Side-chain replacements in a minibinder against a dinoflagellate rhodanese domain

The target is a rhodanese domain-containing protein from Dinophyceae, possibly a single domain of it.

Target sequence: MEVVSLPVSEPSVIKGLREPLVIDARDPNEVEGCKGGAALLSSINVPFNVDGQSQSERPTLAADFQAKLEAAGILPEDKSAAIVTHCGSGGRGGKAAQVLRGLGYANAHNGGSADKIRAAQG

Starting binder sequence: ELEAIRILFKNAKRSPKATKKDKKEIREDYKKVIKKPSIEEKLDLAKKFFKKKGLEIFVKQYKKNREKELKKKKQ

Predicted structure:
């Protein structure tokens, strides 16, 4: 089941979100290497890919991502809560946001990268 | 940086792992944590409180993010 990436939200949309949960969908080596910017302090890294495998290499990535989110216990109980996802360049961030919308988080947005979110917020 | 710590506590409070009792305690925990004189002491105390509630991931990730940010500033 292939997930289509949501486009990166406009900076004004991101700025308007009230205290969003930020999910960093990068691979761990990308977080370490600050690809797209240093991680936002309160963000949680939940990699979208498994062992670096893309969606074409692993068609279950969306289901795997959902399972990781549930196991981590980080998703707000209130499904109206604001969530912003990102990766290094925005592709996986958009897929992550789409998974969250499928789970009922209608206020989930693709922030693109850590630097883009940081810039939009302030 | 205090705003980020407040968001950290809000994220933990919204978690499905936090019981109704936990949510009340997290509000009181925050009051104790913000009184600590340094960010390091704040995070150490927060980690203790959240570990008991199964919410340690929020603090562990925050500390990891902060350590990376501080390392870059020294370069």
């Amino acid at each position: 089941m292939e997930v289509v990436s949501l486009p990166v939200s406009e900076p004004s949309v991101i700025k308007g979100l009230r205290e969003p949960l930020v999910i960093d969908a990068r691979d761990p080596n990308e977080v370490e290497g600050c690809k797209g910017g240093a991680a936002l302090l309160s963000s949680i890294n939940v990699p979208f890919n498994v062992d670096g495998q893309s969606q074409s290499e692993r068609p279950t990535l969306a289901a795997d991502f959902q399972a990781k989110l549930e196991a981590a216990g980080i998703l707000p109980e209130d499904k109206s809560a604001a969530i912003v996802t990102h990766c290094g360049s925005g592709g996986r961030g958009g897929k992550a946001a789409q998974v969250l919308r499928g789970l009922g988080y209608a206020n989930a947005h693709n922030g693109g990268s850590a630097d883009k979110i940081r810039a939009a917020q302030g | 940086e205090l705003e980020a710590i407040r968001i950290l506590f809000k994220n933990a409070k919204r978690s499905p792992k936090a019981t109704k009792k936990d949510k009340k305690e997290i509000r009181e925990d925050y009051k104790k944590v913000i009184k600590k004189p340094s960010i390091e002491e704040k995070l150490d105390l927060a980690k203790k409180f959240f570990k008991k509630k199964g919410l340690e991931i929020f603090v562990k990730q925050y500390k990891k993010n902060r350590e990376k940010e501080l390392k870059k500033k020294k370069q």

All structures and outcomes here are computed predictions, and none has been tested experimentally.

The first variant makes the replacement I7N in the binder's first helix, where Ile7 packs against the target's Ser42. Predicted binding is reduced. Asn7 only grazes the target's Glu19 and Ser42, and the binder's Glu1 loses its contact with target Leu41. The smaller, polar side chain probably cannot supply the close packing that isoleucine does. The starting sequence remains the working design.

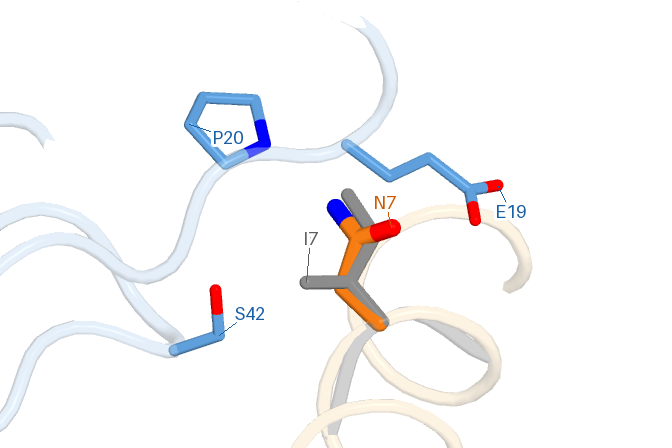
I7N beside target Glu19, Pro20 and Ser42, with the old side chain in gray, the new one in orange and the target's residues in blue. Here and below, any dashes link polar atoms that lie close in one sampled model; the description keeps to bonds found in a majority of the models.

Next come Y62F and E69Y together, both in the binder's fourth helix. Tyr62 rests on the target's Leu41 and Ser42, while Glu69 just brushes Leu41. Predicted binding is essentially unchanged. Phe62 keeps both of tyrosine's partners, and Tyr69 now lies against Leu41. This suggests that the ring at 62 can do its job without a hydroxyl, although the pair could be hiding opposing effects. Neither replacement is carried forward.

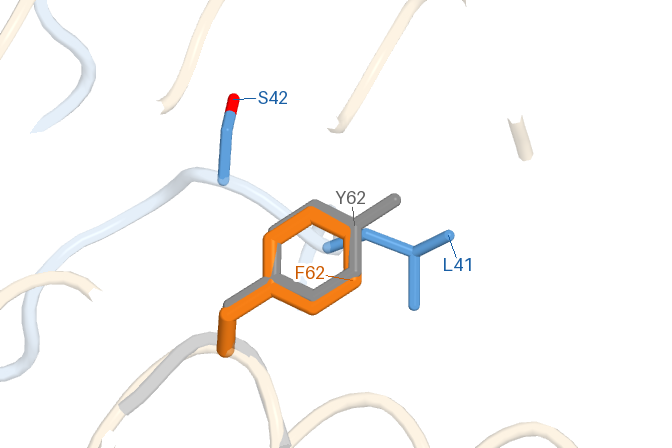
Y62F with target Leu41 and Ser42.

Q61T changes the neighboring position in that helix. The binder's Gln61 packs against target Ile44 and Asn45 and forms a hydrogen bond to the backbone of Asn45. This variant is predicted to bind much more weakly. It has no reliably placed complex, so its contacts cannot be read. Threonine is short, branches close to the backbone and is less favorable in a helix, and it plausibly cannot reach as far as the glutamine amide does. Gln61 stays.

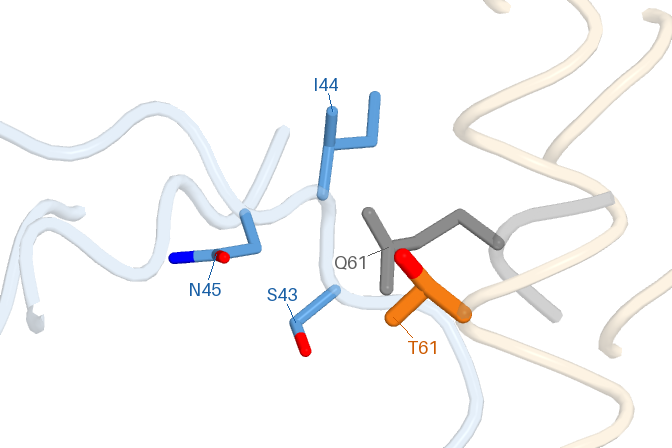
Q61T with target Ser43, Ile44 and Asn45.

Back in the first helix, R6N replaces an arginine that forms a salt bridge with the target's Glu19. The result is weaker predicted binding. Asn6 makes no lasting contact with the target. Elsewhere on the binder, Asn11 comes off target Leu21, and Glu3 is no longer close to the like charge of target Glu19. Any relief from that repulsion seems too small to make up for losing the salt bridge, which a short, neutral side chain cannot form. The working design keeps Arg6.

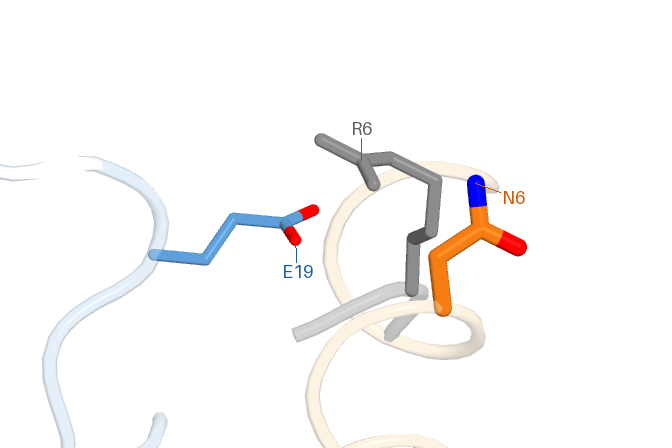
R6N with target Glu19.

N65E alters a fourth-helix residue that sits against a target loop. Asn65 packs on the target's Ala39 and Leu41 and hydrogen bonds to the backbone of Leu40, Leu41 and Ser43. Predicted binding is reduced. Glu65 retains the packing but none of those hydrogen bonds. Nearby contacts also rearrange: the binder's Gln61 leaves target Ile44 and gains a hydrogen bond to target Asp24, and its Tyr62 leaves target Ser42. An asparagine amide can both donate and accept hydrogen bonds, whereas the longer, charged glutamate can only accept, so it is likely a poor match for this stretch of backbone. The replacement is dropped.

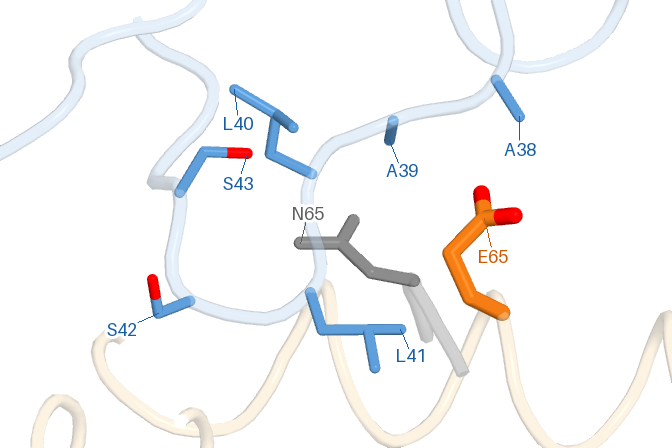
N65E with the target loop from Ala38 to Ser43.

Another variant combines Q61N with E69Y. In the working design, Gln61 reaches the target's Ile44 and Asn45, and Glu69 lies at the margin of target Leu41. Predicted binding is greatly reduced, and the binder's placement becomes too uncertain to interpret. The two effects are not separated here, but Q61N is the stronger suspect, since E69Y was tolerated alongside Y62F. Asparagine keeps the amide but is one methylene shorter, which may leave it short of the target's Asn45 backbone. Neither is kept.

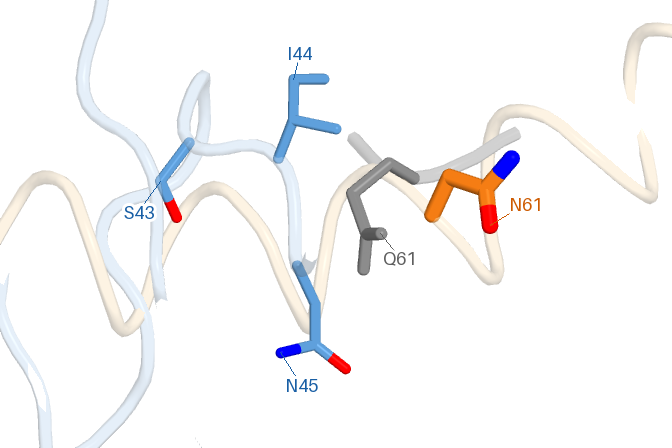
Q61N with target Ser43, Ile44 and Asn45, with the variant laid onto the earlier design's pose.

Pairing I7N with Q61N changes both the binder's contact with target Ser42 through Ile7 and its contacts with target Ile44 and Asn45 through Gln61. Again the variant is predicted to bind far more weakly, with no dependable docking arrangement. I7N alone did less damage, so Q61N probably adds to the loss. Together with the other variants at 61, this points to a need for glutamine's length. The working design is still the starting sequence.

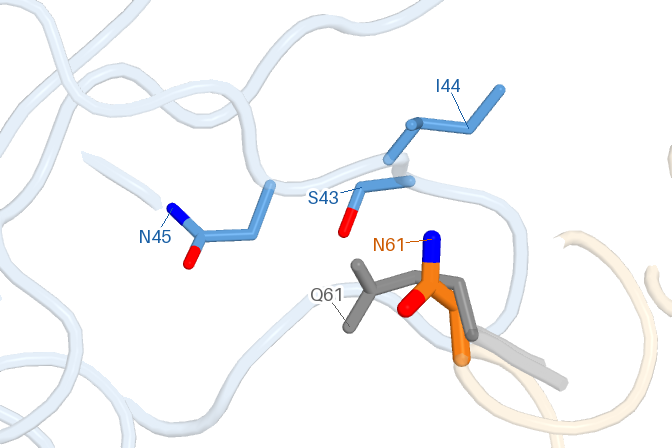
Q61N with target Ser43, Ile44 and Asn45.

K17Y and I57V arrive as a pair. Lys17, in the loop after the binder's first helix, hydrogen bonds to the backbone of target Ala71 and packs on target Gly73. Ile57, in the fourth helix, rests on the target's Ala72 and Ile74. Predicted binding drops sharply, and no well-defined complex emerges. Tyrosine puts a bulky ring in place of a flexible, charged chain, and valine removes a carbon from a nonpolar contact. Either could disturb the fit to this part of the target, and the variant cannot tell them apart. Both are set aside.

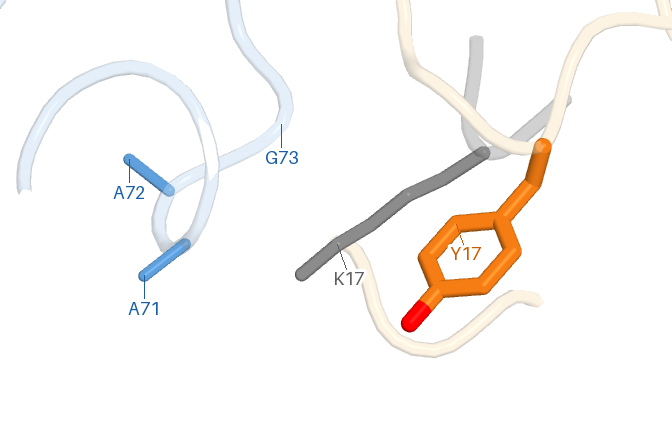
K17Y with target Ala71, Ala72 and Gly73, with the variant laid onto the earlier design's pose.

E1A and K10A put alanine at two charged binder positions. Glu1, at the start of the chain, packs on target Leu41. Lys10, in the first helix, packs against and forms a salt bridge with target Glu19, but it also lies near the positive charge of target Arg18. Predicted binding is improved. Ala1 makes only glancing contact with Leu41, while Ala10 still packs on Glu19, and the binder's Glu3 is no longer close to that glutamate. Removing like-charge pairings may outweigh the lost salt bridge, and alanine also favors a helix, but neither replacement can be credited alone. Both enter the working design.

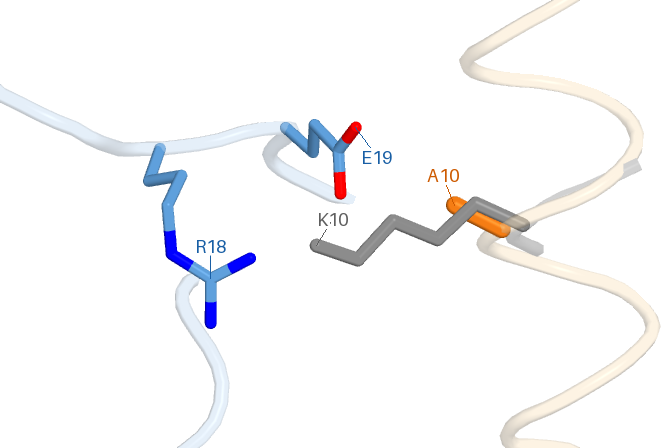
K10A with target Arg18 and Glu19.

On this background, R66W replaces a fourth-helix arginine that lies against the target's Leu41. Predicted binding stays about the same. Trp66 packs on the same leucine and gains no other partner. The nonpolar stem of arginine apparently serves as well here as a large ring, so the working design retains Arg66.

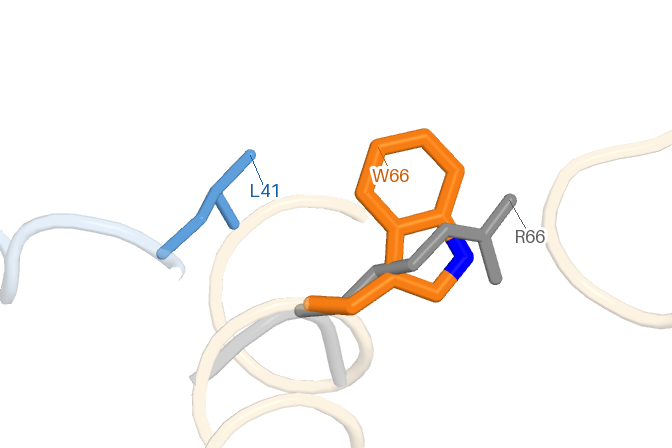
R66W with target Leu41.

N65H returns to the binder asparagine that packs on target Ala39 and Leu41 and hydrogen bonds to the backbone of that loop. The predicted loss of binding is large. His65 holds on to Leu41 alone, losing the Ala39 contact and the hydrogen bonds, although the binder's Lys17 gains a hydrogen bond to the backbone of target Ala72. Histidine can both donate and accept, but its ring is bulkier and positions its polar atoms differently. Taken with N65E, this suggests that the site needs the size and geometry of asparagine as well as its polarity. Asn65 stays.

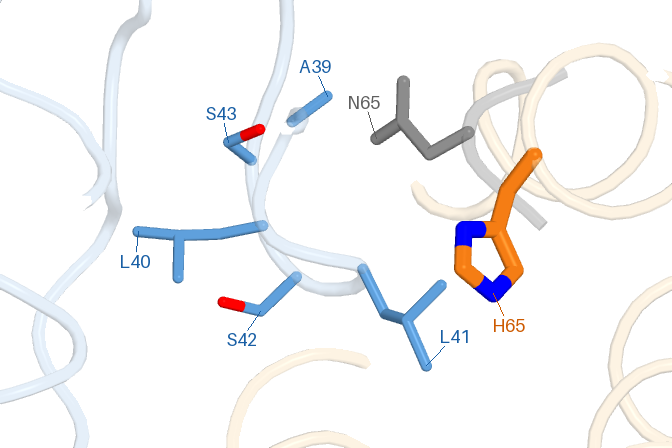
N65H with the target loop from Ala39 to Ser43.

With Y62D, the binder's tyrosine on target Leu41 and Ser42 becomes an aspartate. This variant is predicted to bind much more weakly, and its position on the target is unresolved. The likely cost is twofold: the broad ring surface is gone, and a negative charge would sit next to a nonpolar leucine. The replacement is not taken up.

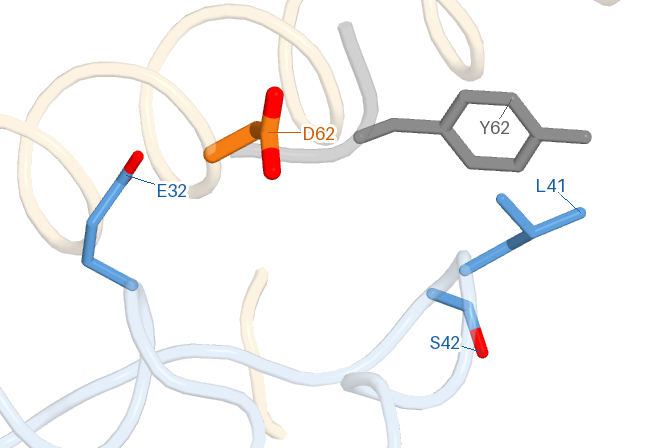
Y62D with target Glu32, Leu41 and Ser42, with the variant laid onto the earlier design's pose.

Y62M puts methionine in place of the same tyrosine, again changing what faces the target's Leu41 and Ser42. Predicted binding is greatly reduced here too, with no trustworthy complex to inspect. Methionine is nonpolar and fairly large, so hydrophobicity alone does not seem sufficient. Since phenylalanine was tolerated in the earlier pair, a flat, rigid ring is probably what this spot needs. The working design is unaltered.

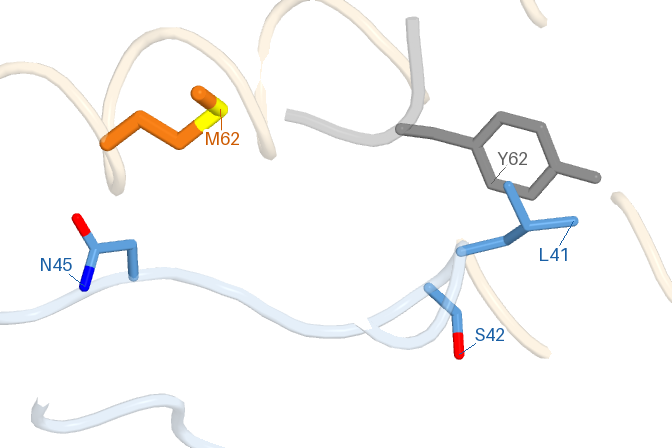
Y62M with target Leu41, Ser42 and Asn45, with the variant laid onto the earlier design's pose.

F58H and N65V change two fourth-helix residues at once. Phe58 packs on the target's Ile44 and Ile74, and Asn65 hydrogen bonds to the backbone of target Leu40, Leu41 and Ser43. Far weaker binding is predicted. The binder shifts on the target: His58 now lies against target Ala39, Leu40 and Leu41, hydrogen bonding to the backbone of Leu41 and Ser43, while Val65 ends up on target Arg118. The binder's Ala4, Ile7 and Arg14 also lose packing contacts. Histidine is a more polar partner for the isoleucines, and valine's side chain cannot hydrogen bond, so both original anchors may be weakened, though their shares are unknown. Neither replacement is kept.

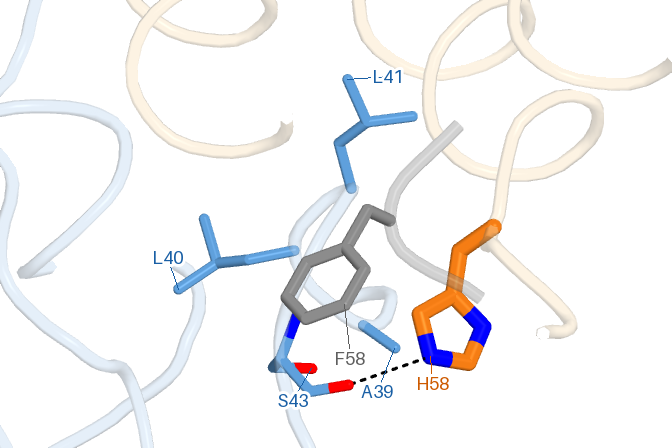
F58H with target Ala39, Leu40, Leu41 and Ser43, with the old binder laid onto the new pose.

A18R and E69N act at the edges of the interface. The binder's Ala18, in a loop, has no consistent target contact, and its Glu69 only skims target Leu41. Predicted binding is reduced. Arg18 comes just within reach of target Glu77, and Asn69 hydrogen bonds to the backbone of target Ala39. Meanwhile the binder's Pro16 moves from target Glu77 to Leu75, and its Tyr62 loses target Ser42. These small rearrangements may offset the new hydrogen bond, but the contacts do not clearly explain the result. The pair is discarded.

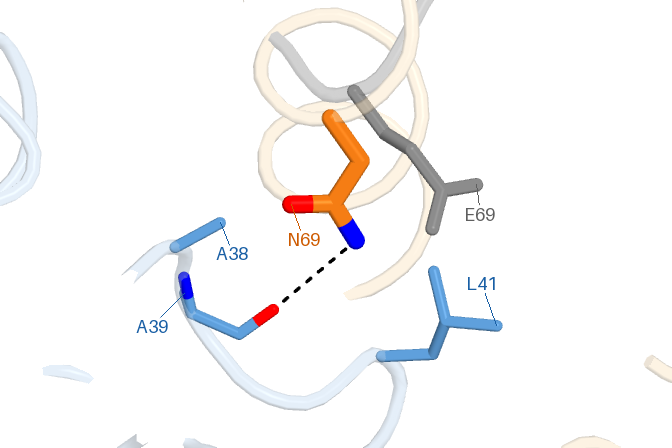
E69N with target Ala38, Ala39 and Leu41.

Y62F now appears alone, removing the hydroxyl from the binder tyrosine that packs on target Leu41 and Ser42. The variant is predicted to bind more tightly. Phe62 has the same partners, so the contacts do not account for the gain. One possibility is that the ring keeps the shape that aspartate and methionine lack, while sparing a hydroxyl the cost of partial burial. The earlier Y62F variant showed no gain, but it also carried E69Y and lacked the two new alanines, and either difference could matter. Phe62 joins the working design.

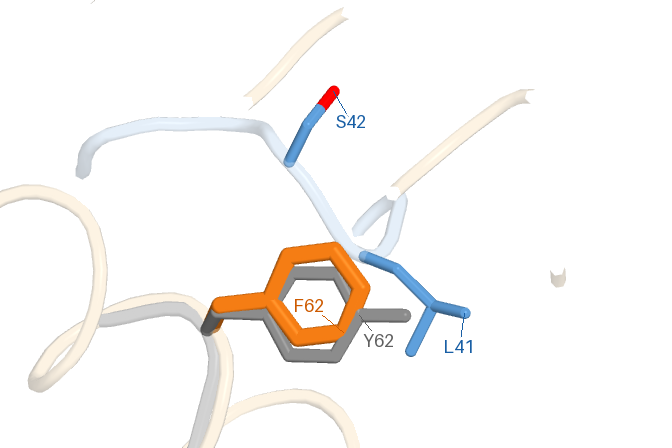
Y62F with target Leu41 and Ser42.

The best design overall therefore carries E1A, K10A and Y62F. It is predicted to bind much more tightly than the starting design, and its interface is modelled with confidence.

Final binder sequence: ALEAIRILFANAKRSPKATKKDKKEIREDYKKVIKKPSIEEKLDLAKKFFKKKGLEIFVKQFKKNREKELKKKKQ

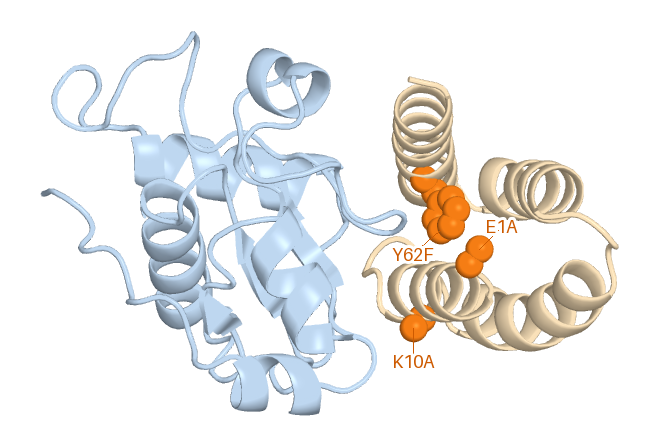
The whole final complex, with the target in pale blue, the binder in pale orange and the side chains that differ from the start as orange spheres.

For this target, the predictions favor a binder helix laid against the stretch from Ala39 to Asn45. The clearest preferences on the binder are glutamine at 61 to reach the target's Asn45 backbone, an aromatic ring at 62 on target Leu41 and Ser42, with phenylalanine doing best, and asparagine at 65 to hydrogen bond to the loop backbone. The binder's Ile57 and Phe58 cover the nonpolar patch around target Ile74 and look worth keeping, though each was changed only as part of a pair.

In the binder's first helix, the predictions favor arginine at 6 for the salt bridge to target Glu19 and a nonpolar isoleucine at 7. Alanines at binder positions 1 and 10 are favored together, possibly because they ease charge repulsion around target Arg18 and Glu19. The binder's Arg14 to Lys17 segment and Lys23 meet the target around Gly73 to Glu77, and its Lys68 forms a salt bridge with target Glu32, but none of these was tested alone.

The changes to avoid, by these predictions, are shortening the side chain at binder position 61, removing the ring at 62, swapping out the amide at 65, and putting a short polar residue at 6 or 7. Extra aromatic bulk at 66 or 69 brings no evident predicted benefit.